The target is a DUF2461 domain-containing protein from Chryseobacterium sp.

Target sequence: MIFRNCIFRIYKDTRFSKDKTPYKNNLGASLVEKGPKTLNHAGYYIHLEPGKSFLAGGVYMTEPKNLKAIRETISSDGDSFLKILNKKSFKDILELQGTKLVKVPQGFEKEDPMGDYLKFKQFTVFHPLSDADVLDKDFVMNTVKVLKEIYPFNRFLNDAIGN

Starting nanobody, numbered sequentially along the chain: EVQLQESGGGLVQAGGSLRLSCAASGRIDGIFSMGWFRQAPGKEREFVAEIWWFINRTYYADSVKGRFTISRDNAKNTVYLQMNSLKPEDTAVYYCAARLFGTLEFSYWGQGTQVTVSS

Modelled complex:
Amino acid sequence: MIFRNCIFRIYKDTRFSKDKTPYKNNLGASLVEKGPKTLNHAGYYIHLEPGKSFLAGGVYMTEPKNLKAIRETISSDGDSFLKILNKKSFKDILELQGTKLVKVPQGFEKEDPMGDYLKFKQFTVFHPLSDADVLDKDFVMNTVKVLKEIYPFNRFLNDAIGN
Amino acid sequence: EVQLQESGGGLVQAGGSLRLSCAASGRIDGIFSMGWFRQAPGKEREFVAEIWWFINRTYYADSVKGRFTISRDNAKNTVYLQMNSLKPEDTAVYYCAARLFGTLEFSYWGQGTQVTVSS
Repeated sequence: MIFRNCIFRIYKDTRFSKDKTPYKNNLGASLVEKGPKTLNHAGYYIHLEPGKSFLAGGVYMTEPKNLKAIRETISSDGDSFLKILNKKSFKDILELQGTKLVKVPQGFEKEDPMGDYLKFKQFTVFHPLSDADVLDKDFVMNTVKVLKEIYPFNRFLNDAIGN
Repeated sequence: EVQLQESGGGLVQAGGSLRLSCAASGRIDGIFSMGWFRQAPGKEREFVAEIWWFINRTYYADSVKGRFTISRDNAKNTVYLQMNSLKPEDTAVYYCAARLFGTLEFSYWGQGTQVTVSS
């Protein structure tokens, strides 16, 4: 069900390529959940670009109120958040990413045990793809497996935001 | 609108080093990545290096790998290109560029800064 309300955008950028190989010729795609709520909620992203492909999940751009809600939930239920991140199957293939504030944000204790996570301005997880991964005949099935591993992370974030 | 301003270009002898800076301003919250392109006289603009904003990844053209390093300062919204072991063929106008989340094209460009490497 994770793809029901998604937009899949496909790009080919030929301005910088003289190469005739089909995949290496700047083919790109993104999958973003379609709807009025999609920019503010945790979702999935598939990025296909030669040498630069990846799968991602989480929240890239969200309203300040949603970001605060996520931080409040991480602070109050840090054990559940860490259990998701530290699950072996998750940790083996996904890397938490984002830019960070210098200090723990206003409204939280300076010494909050989850302080390093509260500093994130985005809550995203990242799975790099090689060109061989993208060209693999099982690419779609392998992608679904990775997105299934992202699901508990997205669920945590979306439960924190609400609706 | 994103505005990009390069600095740090100049004349340097072969084997030398130079550091370029690119400061981003304006509506920068949607930037996916910033990078450097260069254009030598009579040649097409070519990719040099890219650093991703939210994901810790860097990419380099084969011709500069091991000699150039791209880095960023989030507090200053600035990207740097450290250029070491410079060669005359590195002579070009260097352009800072940015692309937004969900796009493959670099849509924002600086004015360029001249780098000249003498033999």

All structures and outcomes described here are computed predictions, and none has been checked by experiment.

## Variant 1: Phe54Ser and Ile55Trp

Mutating two neighbouring CDR2 residues of the nanobody, Phe54Ser and Ile55Trp, gives a predicted gain over the starting design. Ile55 lies against target Phe54 and Phe126; the larger indole keeps these contacts, reaches Ala56, Tyr60 and Gln97, and hydrogen-bonds to Thr124. Binder position 54 trades a backbone hydrogen bond with target Gly98 for hydrogen bonds to Tyr60 and Gln122. Fuller coverage of this aromatic patch probably helps, although the mutations are not separated here. The variant becomes the baseline.

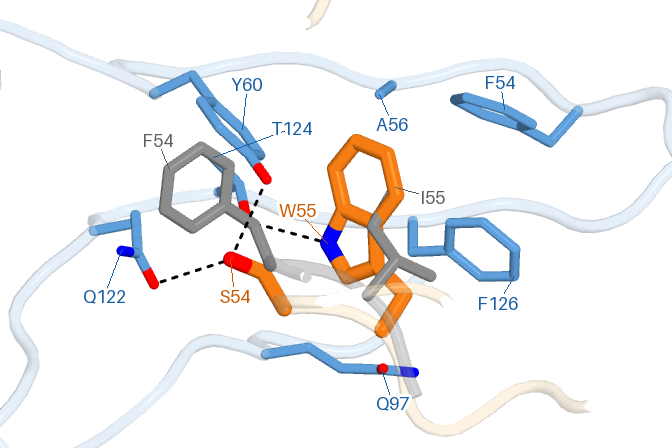
Ile55Trp and Phe54Ser, with old side chains in gray, new ones in orange, and target residues including Phe54, Tyr60, Gln122, Thr124 and Phe126 in blue. Only one of the repeated predictions is pictured each time, with dashes for its possible hydrogen bonds; the text follows the consensus of the predictions, so the two can differ.

## Variant 2: Phe32Asp and Trp55Asp

Phe32Asp in CDR1 and Trp55Asp in CDR2 cause a large predicted loss. The complex cannot be modelled reliably, so the new contacts are unknown. Both original rings rest on target Phe54, and short, charged carboxylates are probably poor substitutes on such a nonpolar surface.

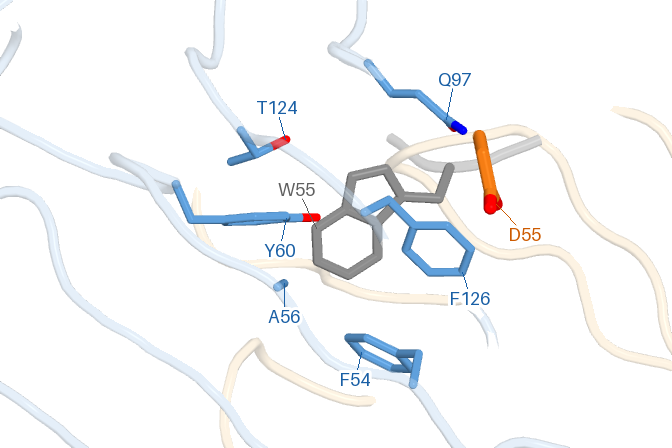
Trp55Asp, superimposed on the baseline pose, with target Phe54, Tyr60, Thr124 and Phe126.

## Variant 3: Trp55Gln and Leu104Phe

Combining Trp55Gln with Leu104Phe in CDR3 leads to a predicted loss. Glutamine retains only target Gln97 and Phe126 among the indole's partners, and binder Ser54 loses its hydrogen bonds. Phe104 gives up target Asn26 but adds Tyr11 and Glu49. The reduced coverage at position 55 seems the likelier cause.

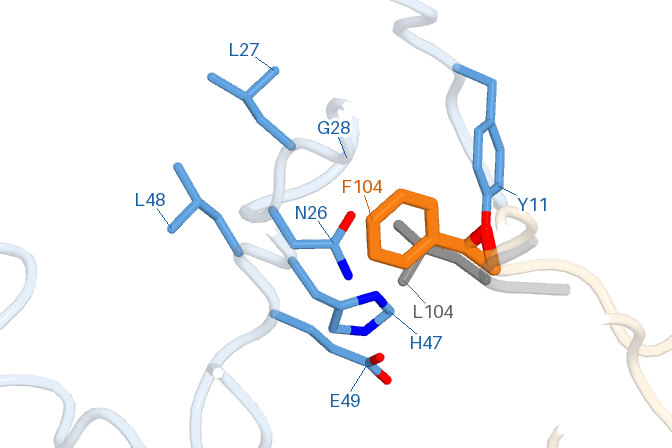
Leu104Phe among target Tyr11, Asn26, Leu27, Gly28, His47 and Glu49.

## Variant 4: Ser54Thr and Thr103Lys

With Ser54Thr in CDR2 and Thr103Lys in CDR3, the prediction is essentially unchanged, and neither is kept. Threonine preserves the hydroxyl and the hydrogen bonds to target Tyr60 and Gln122. Thr103 only grazes target Tyr45 and His47, so little seems to be sacrificed when lysine finds no stable partner.

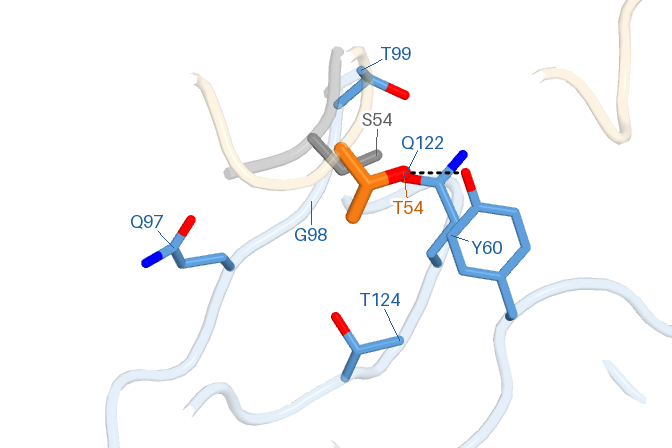
Ser54Thr beside target Tyr60, Gly98 and Gln122.

## Variant 5: Gly30Val and Tyr59Asp

A predicted loss follows from Gly30Val in CDR1 and Tyr59Asp in CDR2. The new contacts look favourable: Val30 meets target Met61, and Asp59 forms a salt bridge with target Lys52, against which the tyrosine lay. However, binder Asp29 loses Met61, and Leu104 loses target His47. Replacing a flexible glycine with a branched residue may strain CDR1, but the contacts do not establish this.

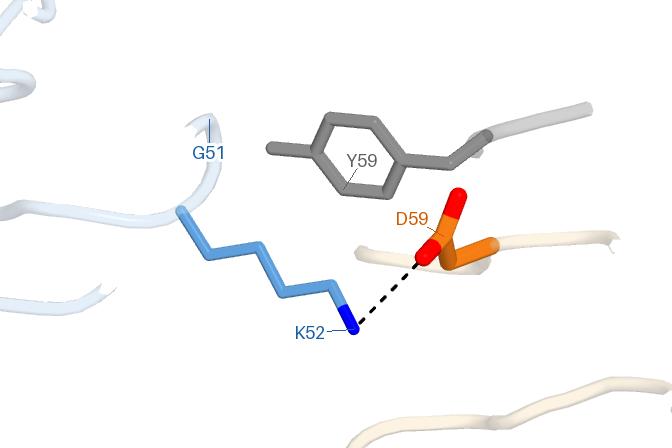
Tyr59Asp next to target Gly51 and Lys52.

## Variant 6: Ile28Thr and Ser54Phe

Ile28Thr in CDR1, paired with the reversion Ser54Phe, produces a predicted loss. Position 28 makes no lasting contact in either form. The restored phenylalanine touches target Gln122 but lacks serine's hydrogen bonds, and the backbone hydrogen bond from binder Ile31 to target Tyr60 disappears. A bulky ring may fit poorly beside Trp55.

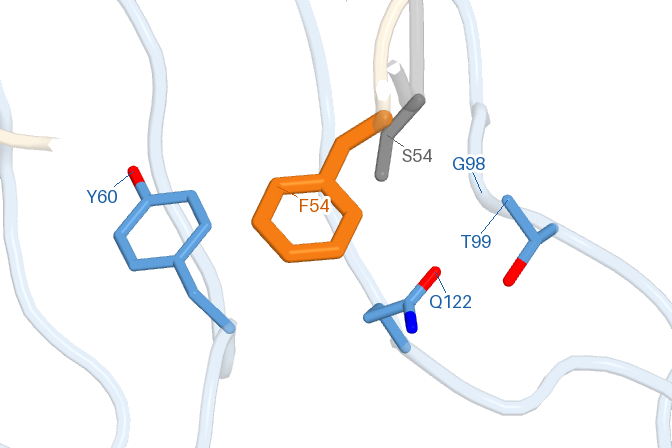
Ser54Phe with target Tyr60, Gly98, Thr99 and Gln122.

## Variant 7: Tyr59Asp and Phe101Leu

Tyr59Asp together with Phe101Leu in CDR3 makes no appreciable predicted difference, so the baseline stays. Leucine contacts target Tyr45 and Tyr60 as phenylalanine does, suggesting that this site does not require a ring. Asp59 remains against target Lys52, here without a salt bridge. Its apparent tolerance points toward Gly30Val as the liability in variant 5, without proving it.

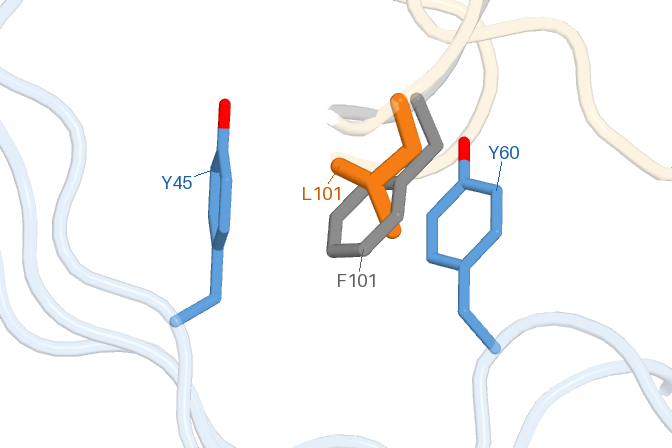
Phe101Leu against target Tyr45 and Tyr60.

## Variant 8: Tyr59Ile and Leu104Ser

The mutations Tyr59Ile and Leu104Ser result in a predicted loss. Isoleucine maintains the contact with target Lys52. Leu104, by contrast, spans target Asn26, Leu27, Gly28 and His47, whereas serine merely brushes Asn26. The small polar side chain probably leaves this surface uncovered.

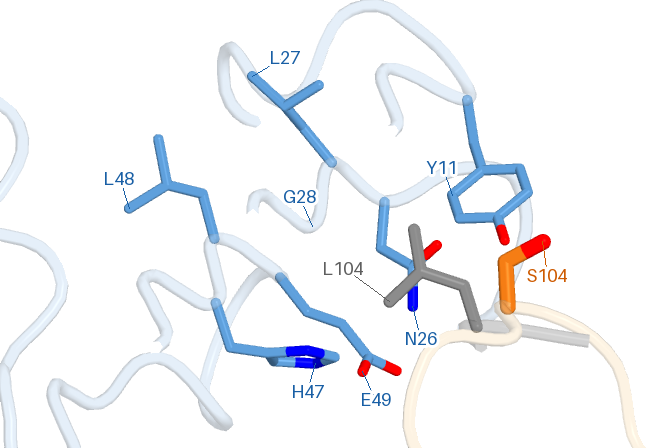
Leu104Ser near target Asn26, Leu27, Gly28 and His47.

## Variant 9: Trp52Ile and Ser54Thr

Introducing Trp52Ile and Ser54Thr into CDR2 brings a predicted loss. Binder Trp52 sits against target Lys52, Phe54 and Phe126, and the smaller isoleucine holds none of them consistently. Thr54 keeps the hydrogen bond to target Tyr60 but not that to Gln122. Since threonine is tolerated in variant 4, the missing indole is the more plausible explanation.

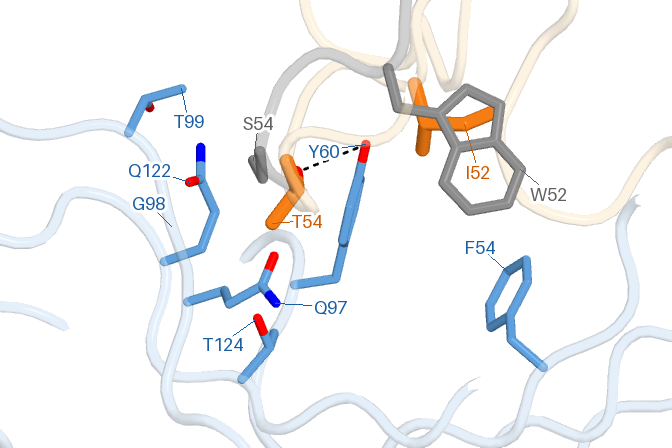
Ser54Thr and Trp52Ile with target Phe54, Tyr60 and Gln122.

## Variant 10: Trp55Ser and Arg57Lys

For Trp55Ser and Arg57Lys, both in CDR2, the predicted loss is large. Serine retains only a marginal contact with target Gln97, and lysine fails to reproduce arginine's contacts with target Phe126 and Pro128. Binder Trp52 also loses Phe126, and Ser54 loses target Tyr60. The large side chains of this loop may therefore help to seat their neighbours.

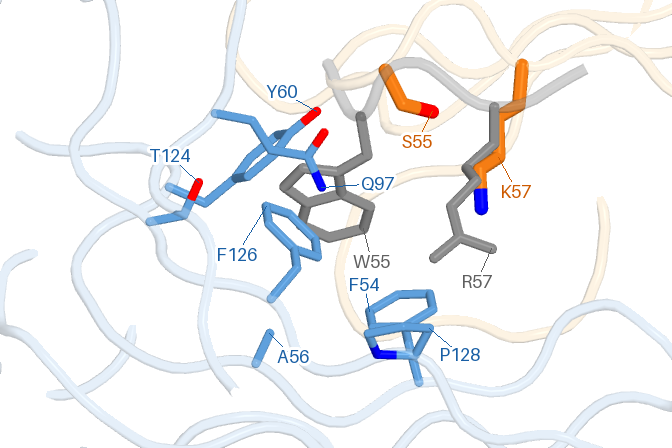
Trp55Ser and Arg57Lys facing target Phe54, Tyr60, Gln97, Phe126 and Pro128.

## Variant 11: Glu50Tyr and Glu105Lys

Glu50Tyr in CDR2 and Glu105Lys in CDR3 incur a large predicted loss. Each glutamate lies near a like charge, target Glu49 and Asp13 respectively, but Glu50 also forms a salt bridge with target Lys52. Tyrosine hydrogen-bonds to Glu49 and touches Lys52 without supplying that charge, while Lys105 makes no stable pair with Asp13. Binder Trp52 also loses target Lys52 and Phe126. These losses apparently outweigh any relief of repulsion.

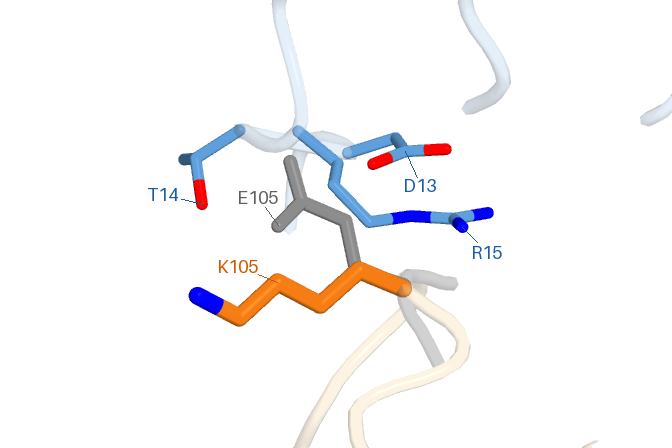
Glu105Lys near target Asp13, Thr14 and Arg15.

## Variant 12: Arg99Glu

The single charge reversal Arg99Glu in CDR3 yields a predicted loss. Arginine forms a salt bridge with target Glu49, despite the nearby positive charge of Lys52. Glutamate has no persistent partner, and the nanobody shifts on the target. Placing an acid where Glu49 had a counter-charge probably accounts for the result.

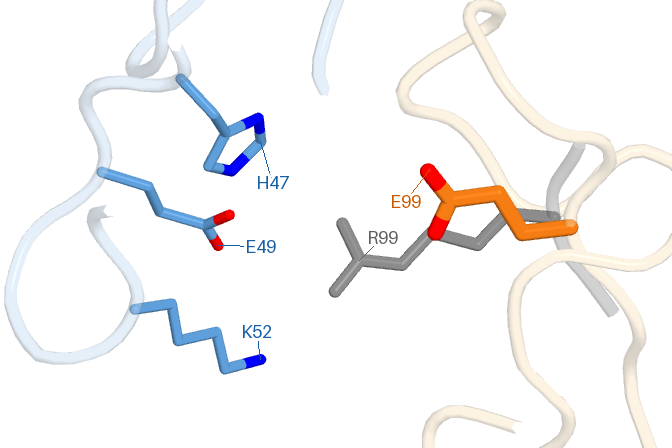
Arg99Glu with target His47, Glu49 and Lys52.

## Variant 13: Asp29Tyr and Phe101Trp

Enlarging two residues, Asp29Tyr in CDR1 and Phe101Trp in CDR3, gives a predicted loss. Tyr29 keeps little of the aspartate's contact with target Met61. Trp101 reaches the same target Tyr45 and Tyr60 as phenylalanine, while binder Trp55 loses Tyr60. The added indole may crowd that shared tyrosine, although either mutation could be responsible.

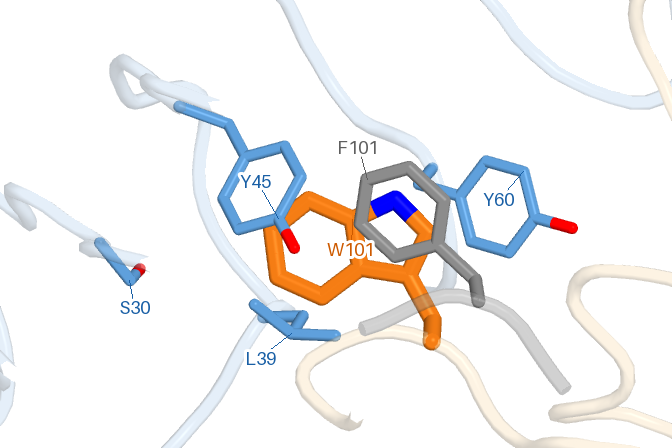
Phe101Trp among target Ser30, Leu39, Tyr45 and Tyr60.

## Variant 14: Phe101Ile

On its own, Phe101Ile is predicted to be neutral and is not carried forward. Isoleucine still lies against target Tyr45 and Tyr60. This isolated mutation supports the inference that a medium-sized aliphatic side chain serves about as well here as a phenyl ring.

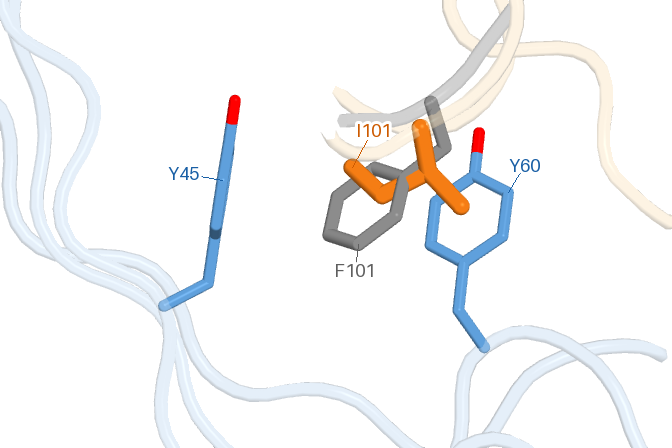
Phe101Ile beside target Tyr45 and Tyr60.

## Variant 15: Ser54Val and Phe101Leu

Pairing Ser54Val with Phe101Leu produces a predicted gain. Valine replaces the hydrogen bonds to target Tyr60 and Gln122 with nonpolar contact, so those bonds appear dispensable. Leu101 retains target Tyr45 and Tyr60, binder Gly102 gains a backbone hydrogen bond to Tyr45, and Leu104 exchanges target His47 for Tyr11. The neutral result of variant 7 hints that valine matters, but it is not tested alone. Both mutations enter the baseline.

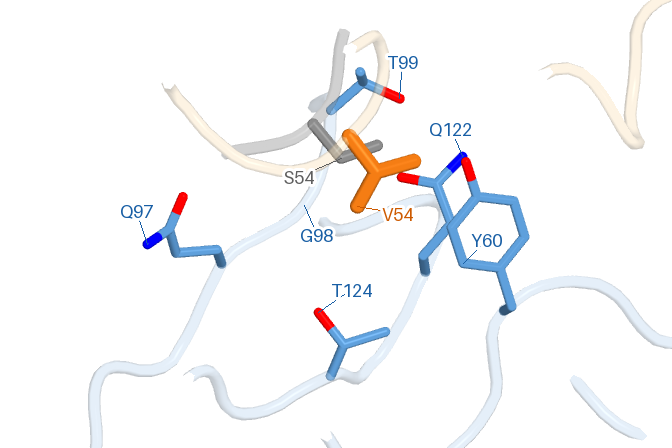
Ser54Val with target Tyr60, Gln97, Gln122 and Thr124.

## Variant 16: Trp53Ile

A predicted gain comes from Trp53Ile alone, in CDR2. The tryptophan only skims target Tyr60 and Thr99, and isoleucine keeps just a faint contact with Thr99, so the contacts do not explain the improvement. Shedding a bulky, little-used ring might let the loop settle more easily. Ile53 joins the baseline.

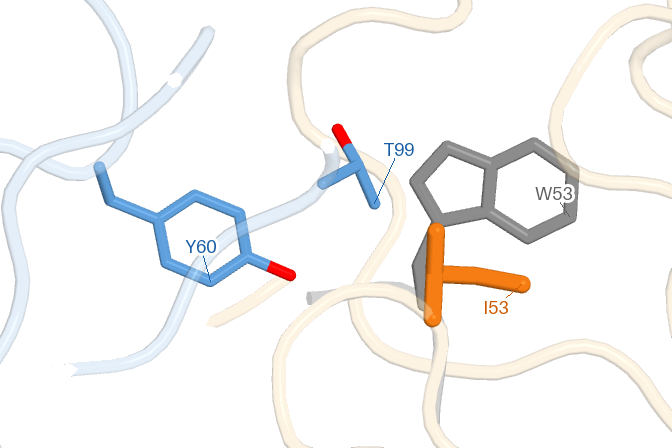
Trp53Ile near target Tyr60 and Thr99.

## Variant 17: Asp29Leu and Trp55Arg

Asp29Leu with Trp55Arg leads to a large predicted loss. Leucine preserves the contact with target Met61. Arginine hydrogen-bonds to target Gln97 and touches Phe126 but abandons Phe54, Ala56, Tyr60 and Thr124, while binder Trp52 and Arg57 both lose Phe126. A long, charged side chain seems unable to replace the broad face of the indole.

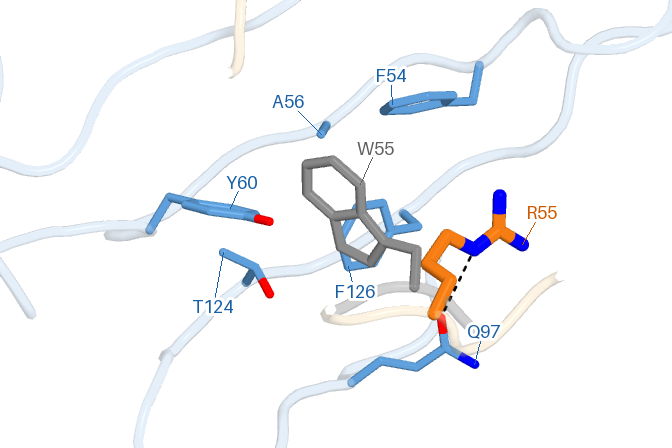
Trp55Arg facing target Phe54, Tyr60, Gln97, Thr124 and Phe126.

## Variant 18: Trp55Ile and Leu101Met

The reversion Trp55Ile, combined with Leu101Met, results in a predicted loss. Methionine keeps leucine's contacts with target Tyr45 and Tyr60. Isoleucine reaches only target Phe54 and Phe126 and lacks the hydrogen bond to Thr124, suggesting that hydrophobicity alone does not match what tryptophan provides.

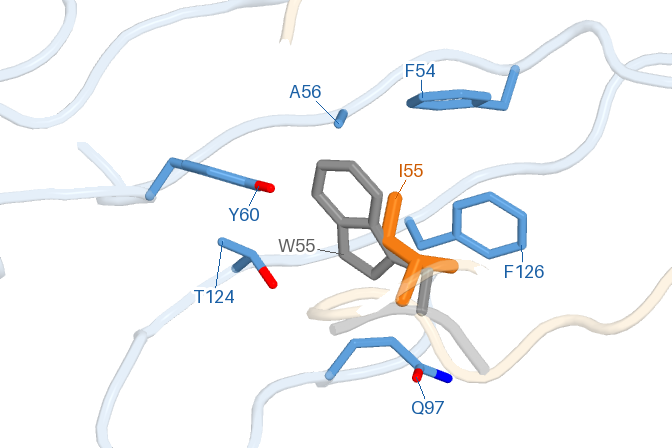
Trp55Ile with target Phe54, Ala56, Thr124 and Phe126.

## The resulting design

The best design is variant 16, which carries Trp53Ile, Phe54Val, Ile55Trp and Phe101Leu relative to the start. It shows a large predicted gain over the starting nanobody, and its interface is modelled with confidence.

Final sequence: EVQLQESGGGLVQAGGSLRLSCAASGRIDGIFSMGWFRQAPGKEREFVAEIWIVWNRTYYADSVKGRFTISRDNAKNTVYLQMNSLKPEDTAVYYCAARLLGTLEFSYWGQGTQVTVSS

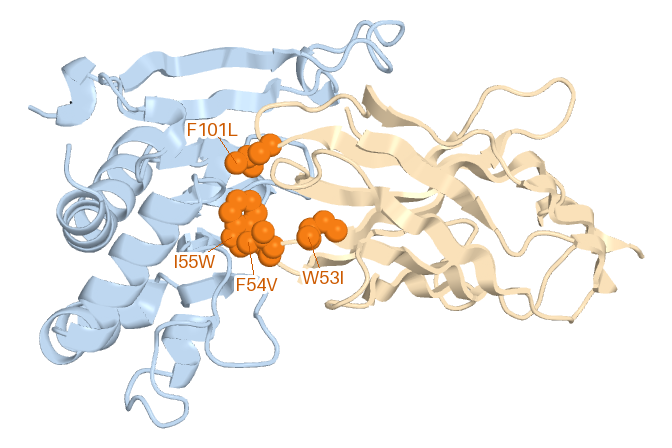
The whole final complex, with the target in pale blue, the binder in pale orange and the side chains that differ from the start as orange spheres.

Against this target, the predictions favour an interface centred on two CDR2 tryptophans. Binder Trp55 covers target Phe54, Ala56, Tyr60, Gln97 and Phe126 and hydrogen-bonds to Thr124; every variant replacing it fares worse, though each also carries a second mutation. Binder Trp52, Phe32 and Arg57 extend the coverage around target Phe54 and Phe126. Within CDR2, position 54 suits a compact residue, with valine in the best combination, and position 53 does better with isoleucine than tryptophan.

In CDR3, the predictions favour a medium-sized hydrophobic residue at 101 against target Tyr45 and Tyr60, and leucine at 104 over target Asn26 to Gly28. They also favour keeping complementary charges, with binder Arg99 facing target Glu49 and binder Glu50 facing target Lys52. The changes to avoid are those that accompany predicted losses: small, polar or charged replacements for the aromatics at 32, 52 and 55, serine at 104, extra bulk at 30 or 54, tryptophan at 101, and disruption of either of these salt bridges.